Designing a minibinder against an Eimeriidae FAS1 domain-containing protein

The target is a FAS1 domain-containing protein from Eimeriidae, possibly one domain of it: MRPFGALTAAVATLVPVACNAKTIMDYLRTDDRLYEARSIAEEAGILDDIDPSRFGTQLTLMLPSNEAFDQLHADHPKWRRALINNKQNVETLILFAASDMVVTPSSIRSGKWEAEGSIVSLLSETASIAPDGYVCVSDYTRTAACDDPDSLPCCGMVDLDNVIQAEDGYIYLVDTVMMPQEIVDKLP

The starting binder, and first parent sequence, is: MTLEEYFDKIKEENPEAFEELIEKLPEGMSPYHKYLFLYQLQRGKVKSPEEYIEQYKERKKKNEQ

The predicted pose of the binder on its target:
């Protein structure tokens, strides 16, 4: 194999541009920033069941950071025992945090998603996100309780300097474990 | 209990109701939409396949704007 191999080698060197080859599930399985979210899904036995890449769609995930889970544990020490013994609770939290709308960092910074109800989750709950990363979720029956900091964890701050761009979408880290009302009602 | 386990349970306990639910799904609905619709239906977030499809079309329209 002679001069033709050099041409083949040149083609091979162009192939290593798989910069975003990792899927959302690849990040969920391996990224240390997602350790607590992964641990919860593994403990609930659903990590492999929630692989969105099998459906051929782009996803946006607004997942709590490890620090957000630490705060939840501090505020509600029994939360894991109360929620994770029912796999549907973990599925609900994940679908609440997920959307099949493509929400890019540039679209956030431009203000595209700032209006109430501009983002819709897979749980059919609404959300908005301000240009600085302030995200609020609401359901169709949004009440003054969602605006009251003492009643519902329905707003948080996305770390726009620490975005995970995957082959099949985006993962944003939020400093609060945001919950739909049906999960809040189960907290001890 | 996963969503799959829940539907398997319904299928075993009441096969006729399960078949009626499946027959209401629009022909050609993708596995993604079937999964998501059934989950949302179980949780009371939608009431029919038509409502699910309308909501999906609306959010994709917003995404394209």
């Amino acid at each position: 194999m002679r001069p033709f191999g050099a041409l083949t080698a040149a083609v091979a060197t162009l192939v290593p541009v798989a910069c975003n080859a990792k899927t959302i599930m690849d990040y969920l399985r391996t990224d240390d920033r997602l350790y607590e979210a992964r641990s919860i899904a593994e403990e609930a036995g659903i990590l492999d069941d929630i692989d969105p890449s099998r459906f051929g769609t782009q996803l946006t995930l607004m997942l709590p950071s490890n620090e957000a889970f630490d705060q939840l544990h501090a505020d509600h020490p029994k939360w894991r025992r109360a929620l994770i013994n029912n796999k549907q609770n973990v599925e609900t939290l994940i679908l609440f945090a997920a959307s099949d709308m493509v929400v890019t960092p540039s679209s956030i910074r431009s203000g595209k998603w700032e209006a109430e109800g501009s983002i819709v989750s897979l749980l059919s709950e609404t959300a908005s996100i301000a240009p600085d990363g302030y995200v609020c979720v609401s359901d169709y029956t949004r009440t003054a309780a969602c605006d009251d900091p003492d009643s519902l964890p329905c707003c948080g701050m996305v770390d726009l300097d620490n975005v995970i761009q995957a082959e099949d979408g985006y993962i944003y880290l939020v400093d609060t474990v945001m919950m739909p009302q049906e999960i809040v009602d189960k907290l001890p | 209990m996963t969503l799959e386990e829940y539907f398997d349970k319904i299928k075993e306990e009441n096969p006729e109701a399960f078949e009626e639910l499946i027959e209401k799904l629009p022909e050609g609905m993708s596995p993604y939409h079937k999964y998501l619709f059934l989950y949302q239906l179980q949780r009371g977030k939608v009431k029919s396949p038509e409502e699910y499809i309308e909501q999906y079309k609306e959010r994709k329209k917003k995404n394209e704007q």

All structures and binding outcomes here are computed predictions, with no experimental measurement behind them.

Is predicted binding stronger or weaker for Y32->G + R59->A?

Result: Weaker, and the mutant cannot be placed reliably. In the parent sequence, Y32 in binder helix 3 lies against target F55 and T57 and hydrogen-bonds to target D100. R59 in binder helix 4 forms a salt bridge with D100 and touches target M101 and V120. Glycine and alanine are too small to do either job.

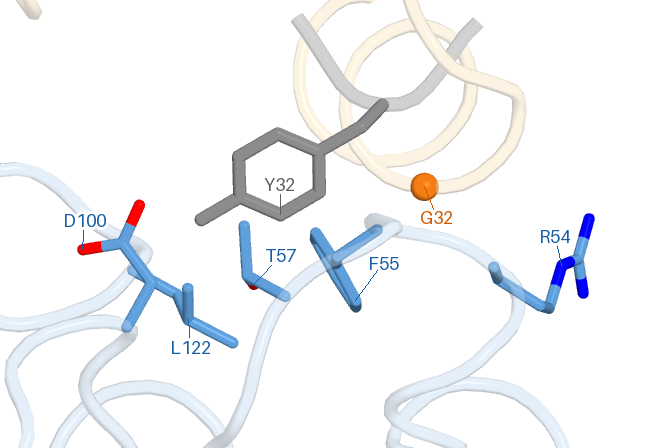
Y32->G near target F55, T57 and D100, with the old side chain gray, the new one orange and target residues blue. These views use one predicted model apiece and draw its polar contacts as dashes; the discussion ignores those that don't recur across predictions.

Does Y39->W + R59->K reduce predicted binding?

Result: Yes, and no dependable pose emerges. Y39, in binder helix 3, nestles against target E91, L95 and L123 and hydrogen-bonds to target T92. Tryptophan is bulkier and lacks the hydroxyl, while lysine keeps the charge of R59 without its broad, flat tip. Either could be responsible.

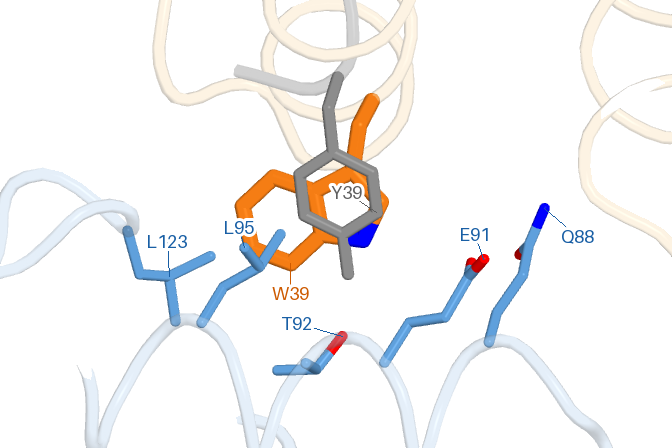
Y39->W laid onto the parent pose, near target E91, T92, L95 and L123.

Is L36->F + K45->R worth pursuing for predicted binding?

Result: No, it is expected to bind worse, and its position is uncertain. L36 in binder helix 3 meets target L122, and K45 in the following loop pairs with target E125. Both changes keep the general chemistry but add size, which these sites may not accommodate.

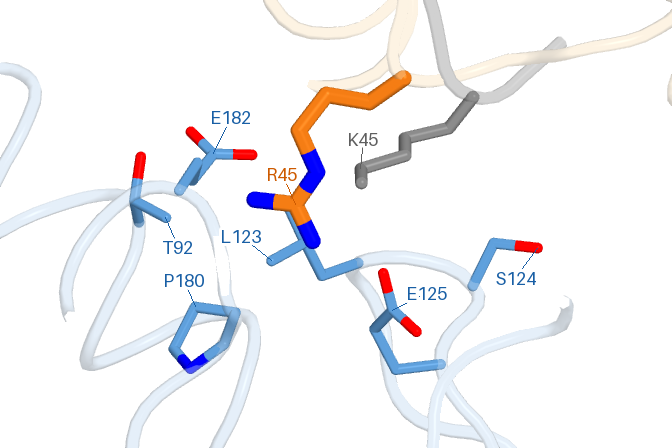
K45->R laid onto the parent pose, near target L123, E125 and E182.

Is L36->I + K62->R modelled to bind more strongly or more weakly?

Result: More strongly, and it becomes the parent sequence. I36 keeps the contact with target L122. In binder helix 4, K62 touches target M101 and hydrogen-bonds to the backbone of G117; arginine does both, also reaches target W113 and S118, and bonds to the S118 backbone. That wider reach is a plausible explanation, though isoleucine may contribute.

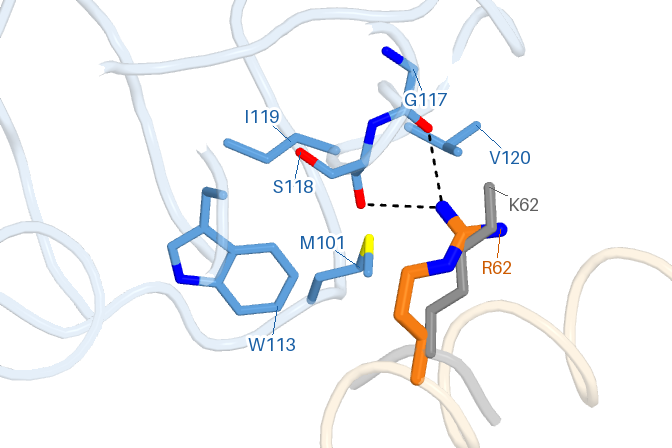
K62->R near target M101, W113, G117 and S118.

Does Y39->E + R43->M + Y56->S reduce computed binding?

Result: Yes, greatly, leaving no credible pose, so the parent sequence stays. Glutamate replaces the ring resting on target L95 and L123 and would put a negative charge near target E91. Methionine cannot reproduce the bond from R43, in binder helix 3, to target T92, or its salt bridge with target E182. Y56 in helix 4 only grazes target D100, so its loss probably matters least.

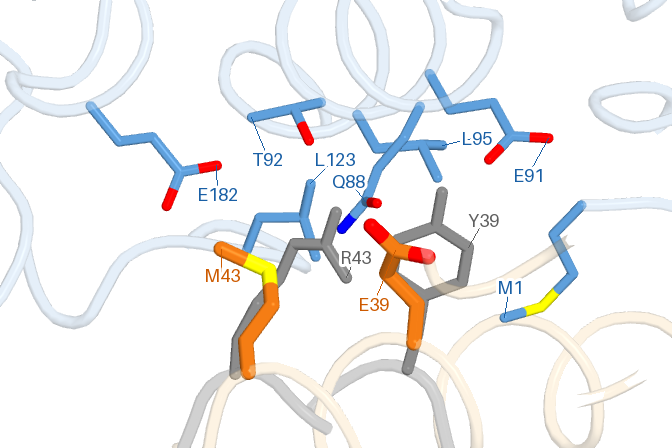
Y39->E + R43->M near target E91, T92, L95, L123 and E182.

Is Y32->Q + K34->I worth pursuing for modelled binding?

Result: Yes, it is predicted to bind better, and both changes are carried forward. Q32 gives up tyrosine's contacts with target T57, L122 and D100, and lies against target R54 and F55. Binder H33 now reaches F55 and D100, and binder I36 also meets F55. The slimmer glutamine may let helix 3 settle around that aromatic ring. Position 34 has no lasting target contact before or after.

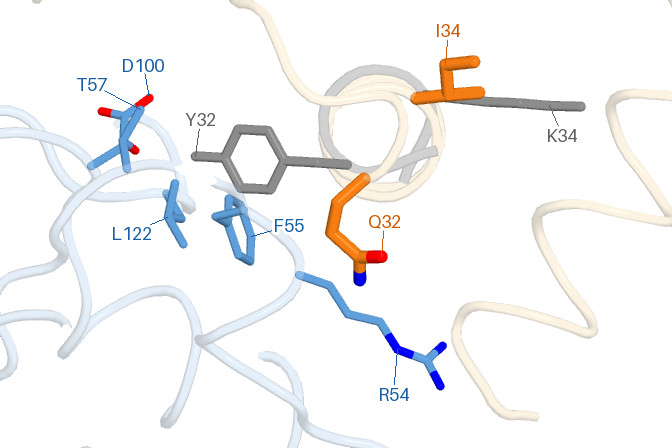
Y32->Q + K34->I near target R54, F55, T57, D100 and L122.

Which word fits the predicted binding of Y6->H + Q40->M, stronger or weaker?

Result: Weaker. In binder helix 1, position 6 trades contact with target Q88 for a hydrogen bond to target K87. In helix 3, M40 touches target L123 but cannot make glutamine's hydrogen bond to the L122 backbone. Binder R43 also comes near the like-charged target K186, and binder R62 loses W113 and its bond to S118. These costs appear to outweigh the new contacts.

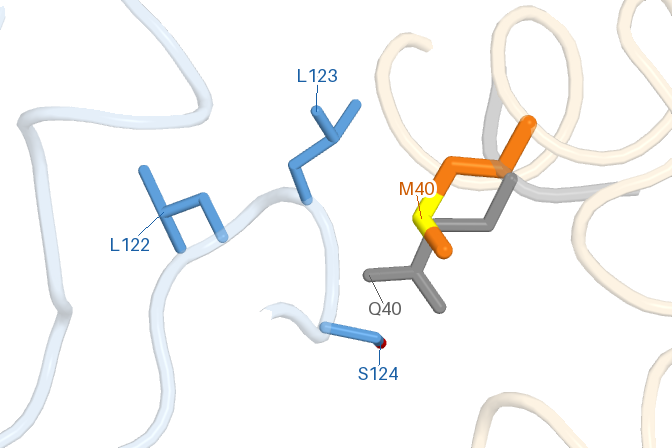
Q40->M near target L122, L123 and S124.

Is Q32->R + R59->E expected to reduce binding?

Result: Yes, sharply, and the mutant has no trustworthy placement. Q32 sits against target R54, so arginine would bring two positive charges together. Glutamate at 59 would turn the salt bridge with target D100 into a meeting of two negative charges. Repulsion at either site could explain the drop.

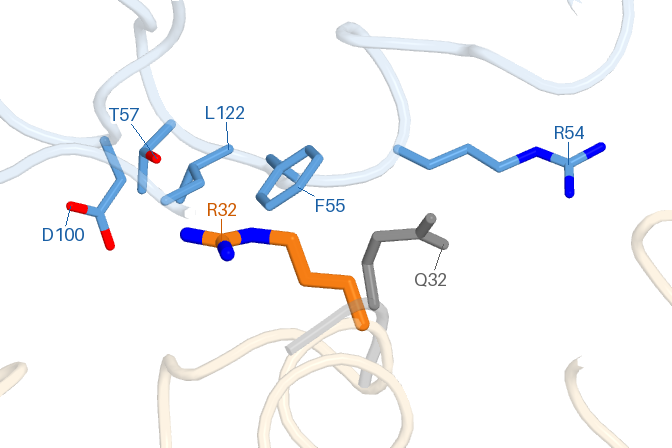
Q32->R laid onto the parent pose, near target R54, F55 and D100.

Going by predicted binding, is R43->Y + R59->E worth pursuing?

Result: No, it comes out far worse, with its pose unresolved. Binder R43 touches target L123 and pairs with target E182, and tyrosine cannot supply that charge. With R59 also reversed, the mutant removes two salt bridges to an acidic surface. R59->E is now common to two large losses, although it is never tested alone.

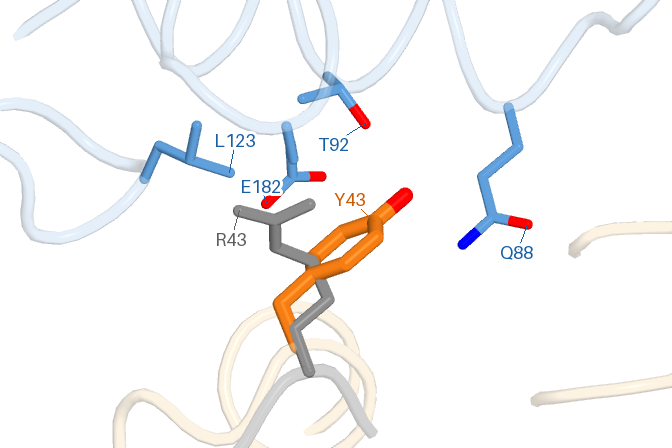
R43->Y laid onto the parent pose, near target L123 and E182.

Is computed binding stronger or weaker with Y39->R + R59->K?

Result: Much weaker, and no firm pose is found. Binder Y39 hydrogen-bonds to target T92 and the Q88 backbone while its ring covers L95 and L123. Arginine might seem a match for nearby target E91, but it is a poor substitute on those leucines. Lysine at 59 may add to the loss.

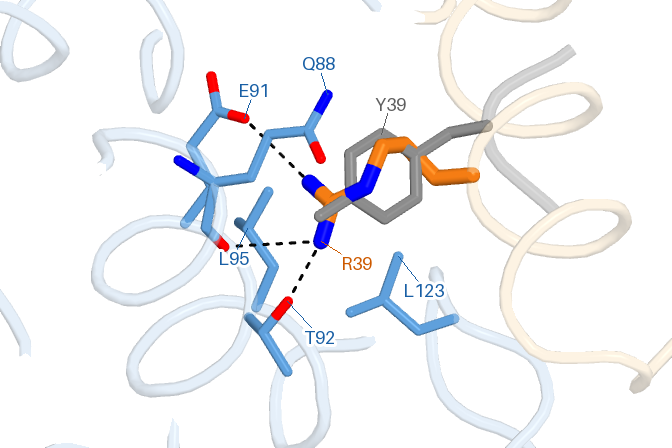
Y39->R near target Q88, E91, T92, L95 and L123.

Does M1->N + I36->L + K45->V reduce modelled binding?

Result: Yes, by a wide margin, and where the mutant sits is unclear. Binder M1 only brushes target Q88 and E91. I36 touches target F55 and L122, and leucine, though tolerated in the starting binder, may fit this arrangement less well. Valine at 45 cannot form the salt bridge with target E125, the most obvious chemical loss.

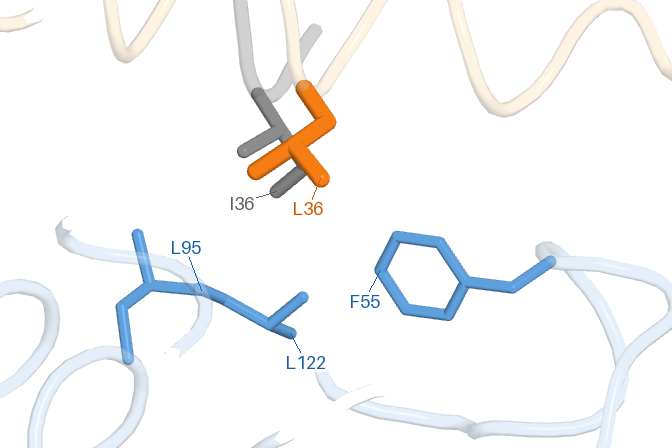
I36->L near target F55, L95 and L122.

Do the binding predictions make S30->I + Y39->F + K45->Y worth pursuing?

Result: No, it is modelled to bind worse. In the binder loop before helix 3, I30 still touches target F55 but loses serine's bond to the R54 backbone. F39 keeps the ring contacts and loses the bonds to target Q88 and T92. Y45 lies against target L123 and E125 and hydrogen-bonds to E182, but the salt bridge is gone. All three give up a polar interaction, suggesting that nonpolar contact alone is not enough.

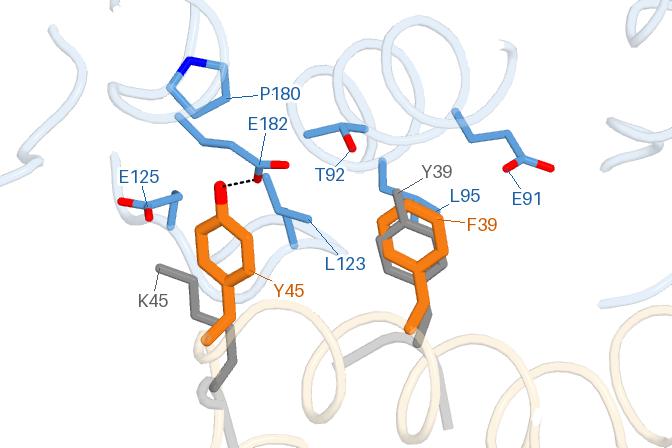
Y39->F + K45->Y near target T92, L95, L123, E125 and E182.

Should Q42->M + K45->R bind more strongly or more weakly, by prediction?

Result: Far more weakly, without a reliable pose. Q42 in binder helix 3 has no persistent target contact, and arginine could in principle keep the pairing of K45 with target E125, so the contacts do not explain the drop. K45->R appears in two losing mutants, which hints that this site prefers lysine.

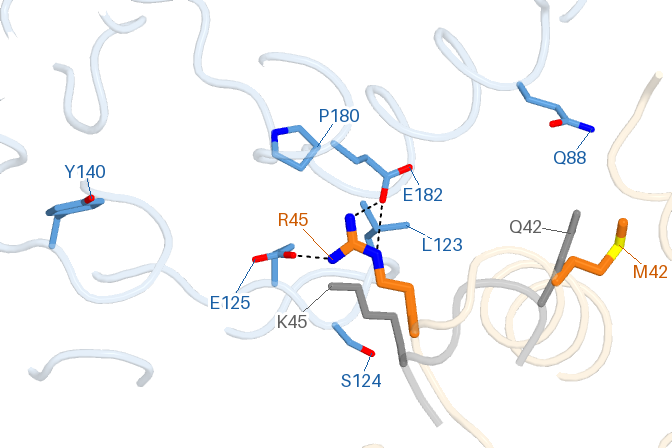
Q42->M + K45->R near target Q88, L123, E125 and E182.

Does Y6->Q + Q42->E + K60->M reduce predicted binding?

Result: No, it increases it, and this is the new parent sequence. Q6 leaves target Q88 and only skims D49 and E91, while E42 stays free of regular contact. In binder helix 4, M60 rests against target D100 in place of lysine's bond to its backbone. Binder R59 adds contact with D100, N63 bonds to the D100 backbone, and R62 swaps its bonds to target G117 and S118 for one to the K112 backbone. A better-seated helix 4 may explain the gain, but no single change can be credited.

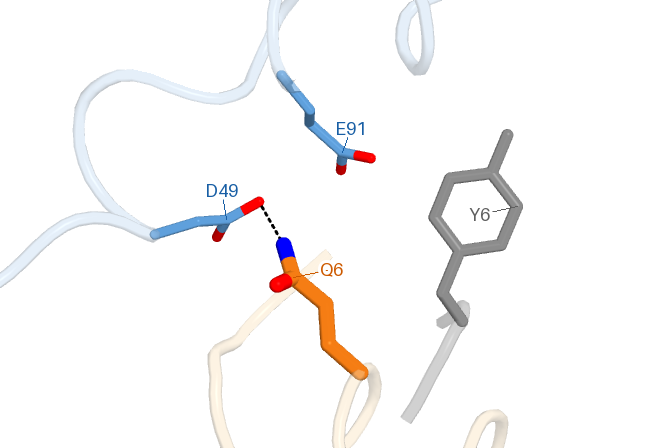
Y6->Q near target D49 and E91, with the old binder laid onto the new pose.

Is Y39->N + Q65->R worth pursuing for computed binding?

Result: No, it is predicted to bind far worse. Of tyrosine's contacts with target Q88, E91, T92, L95 and L123, the short asparagine keeps only L95. A new bond from binder Y35 to E91 does not appear to compensate. The binder's terminal residue 65 just grazes target K112 in either form, so position 39 is the likelier cause.

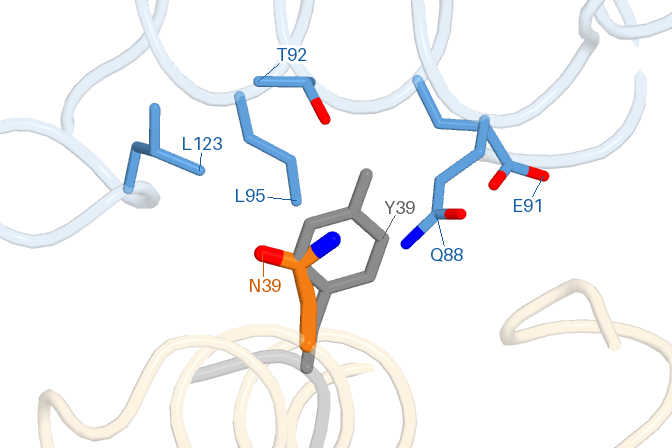
Y39->N near target Q88, E91, T92, L95 and L123.

Is modelled binding stronger or weaker after M1->D + N63->Q?

Result: Weaker. D1 loses methionine's faint contacts with target D49 and K87. In binder helix 4, N63 hydrogen-bonds to the backbones of target D100 and V102; the longer glutamine keeps only the V102 bond of the two. Its own backbone bonds to target K112, while binder R62 leaves K112 for G117 and S118. Asparagine's length may suit this loop better.

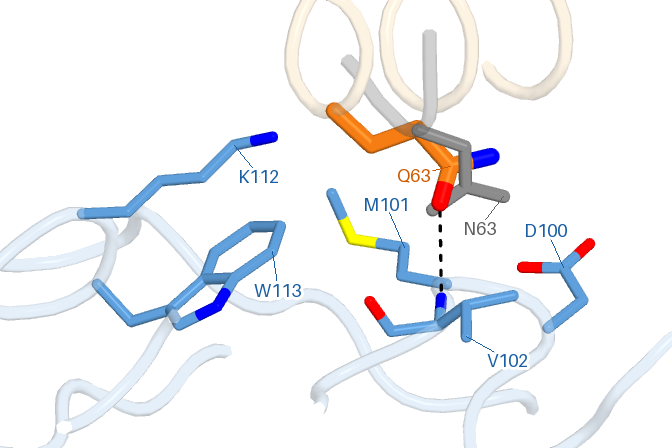
N63->Q near target D100, M101, V102 and K112.

Is Q32->W + Q55->K predicted to reduce binding?

Result: Yes, it reduces it. W32 touches target R54 and F55 just as glutamine does, but binder H33 loses F55, and binder R59 loses some contact with D100. The large ring may crowd its neighbor. Position 55 in binder helix 4 makes only glancing contact with target S124 either way.

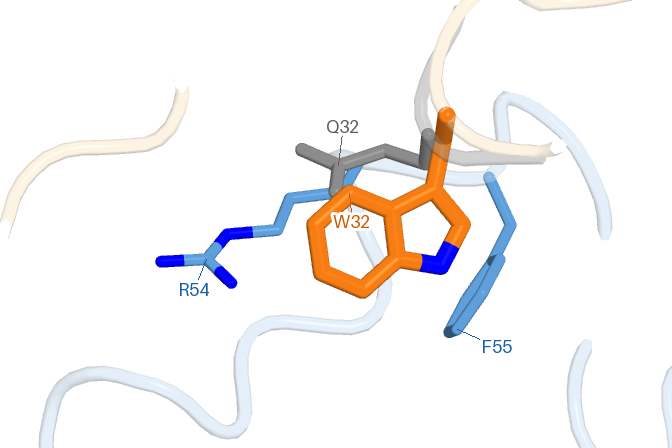
Q32->W near target R54 and F55.

On expected binding, is N14->Y + Q55->S worth pursuing?

Result: Yes, it is modelled to bind better, and both changes are kept. Binder loop position 14 makes no consistent target contact in either form, and serine drops the slight touch on target S124. Binder K45 gains a second salt bridge, to target E182, while Y39 loses some contact with Q88. The changed residues' own contacts do not explain the improvement, so the effect may be indirect.

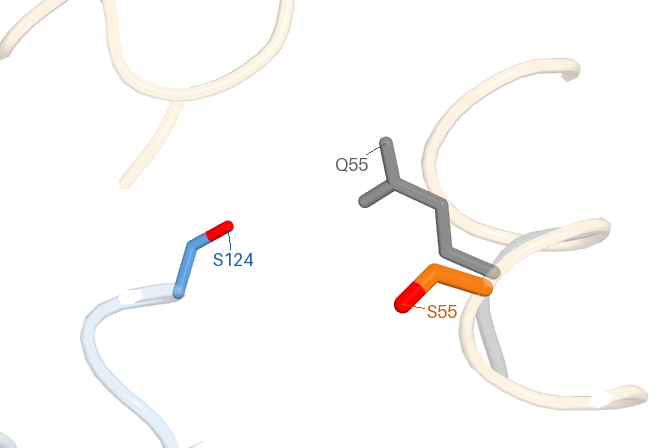
Q55->S near target S124.

That mutant is the best overall, with a confidently modelled interface and far better predicted binding than the start. It carries Y6->Q + N14->Y + Y32->Q + K34->I + L36->I + Q42->E + Q55->S + K60->M + K62->R.

Its sequence is: MTLEEQFDKIKEEYPEAFEELIEKLPEGMSPQHIYIFLYQLERGKVKSPEEYIESYKERMKRNEQ

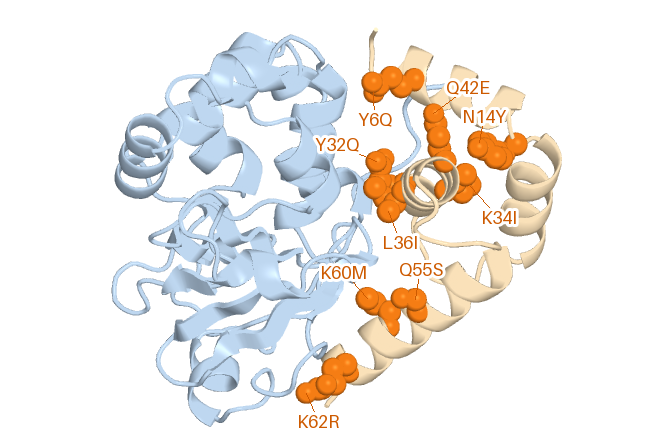
The final complex, with the target pale blue, the binder pale orange and side chains that differ from the start as orange spheres.

What does this target want from a binder?

Along binder helix 3, the predictions favor tyrosine at 39, with a ring for target L95 and L123 and a hydroxyl for T92. They favor isoleucine at 36 against target F55, L95 and L122, with S30, Q32 and H33 gathered around F55, and glutamine at 40 to bond to the L122 backbone. Arginine at 43 finally bonds to target Q88, and lysine at 45 pairs with target E125 and E182.

Along helix 4, they favor arginine at 59 and methionine at 60 by target D100, arginine at 62 by M101, K112 and W113, and asparagine at 63 for the backbones of D100 and V102.

The predictions argue against acidic residues facing target D100 or E91, a positive charge or very bulky ring at binder position 32, replacing Y39, R59 or K45 even with close relatives, and trading hydrogen bonds for nonpolar contact at 30 or 40. Because every mutant combines changes, each of these preferences is an inference.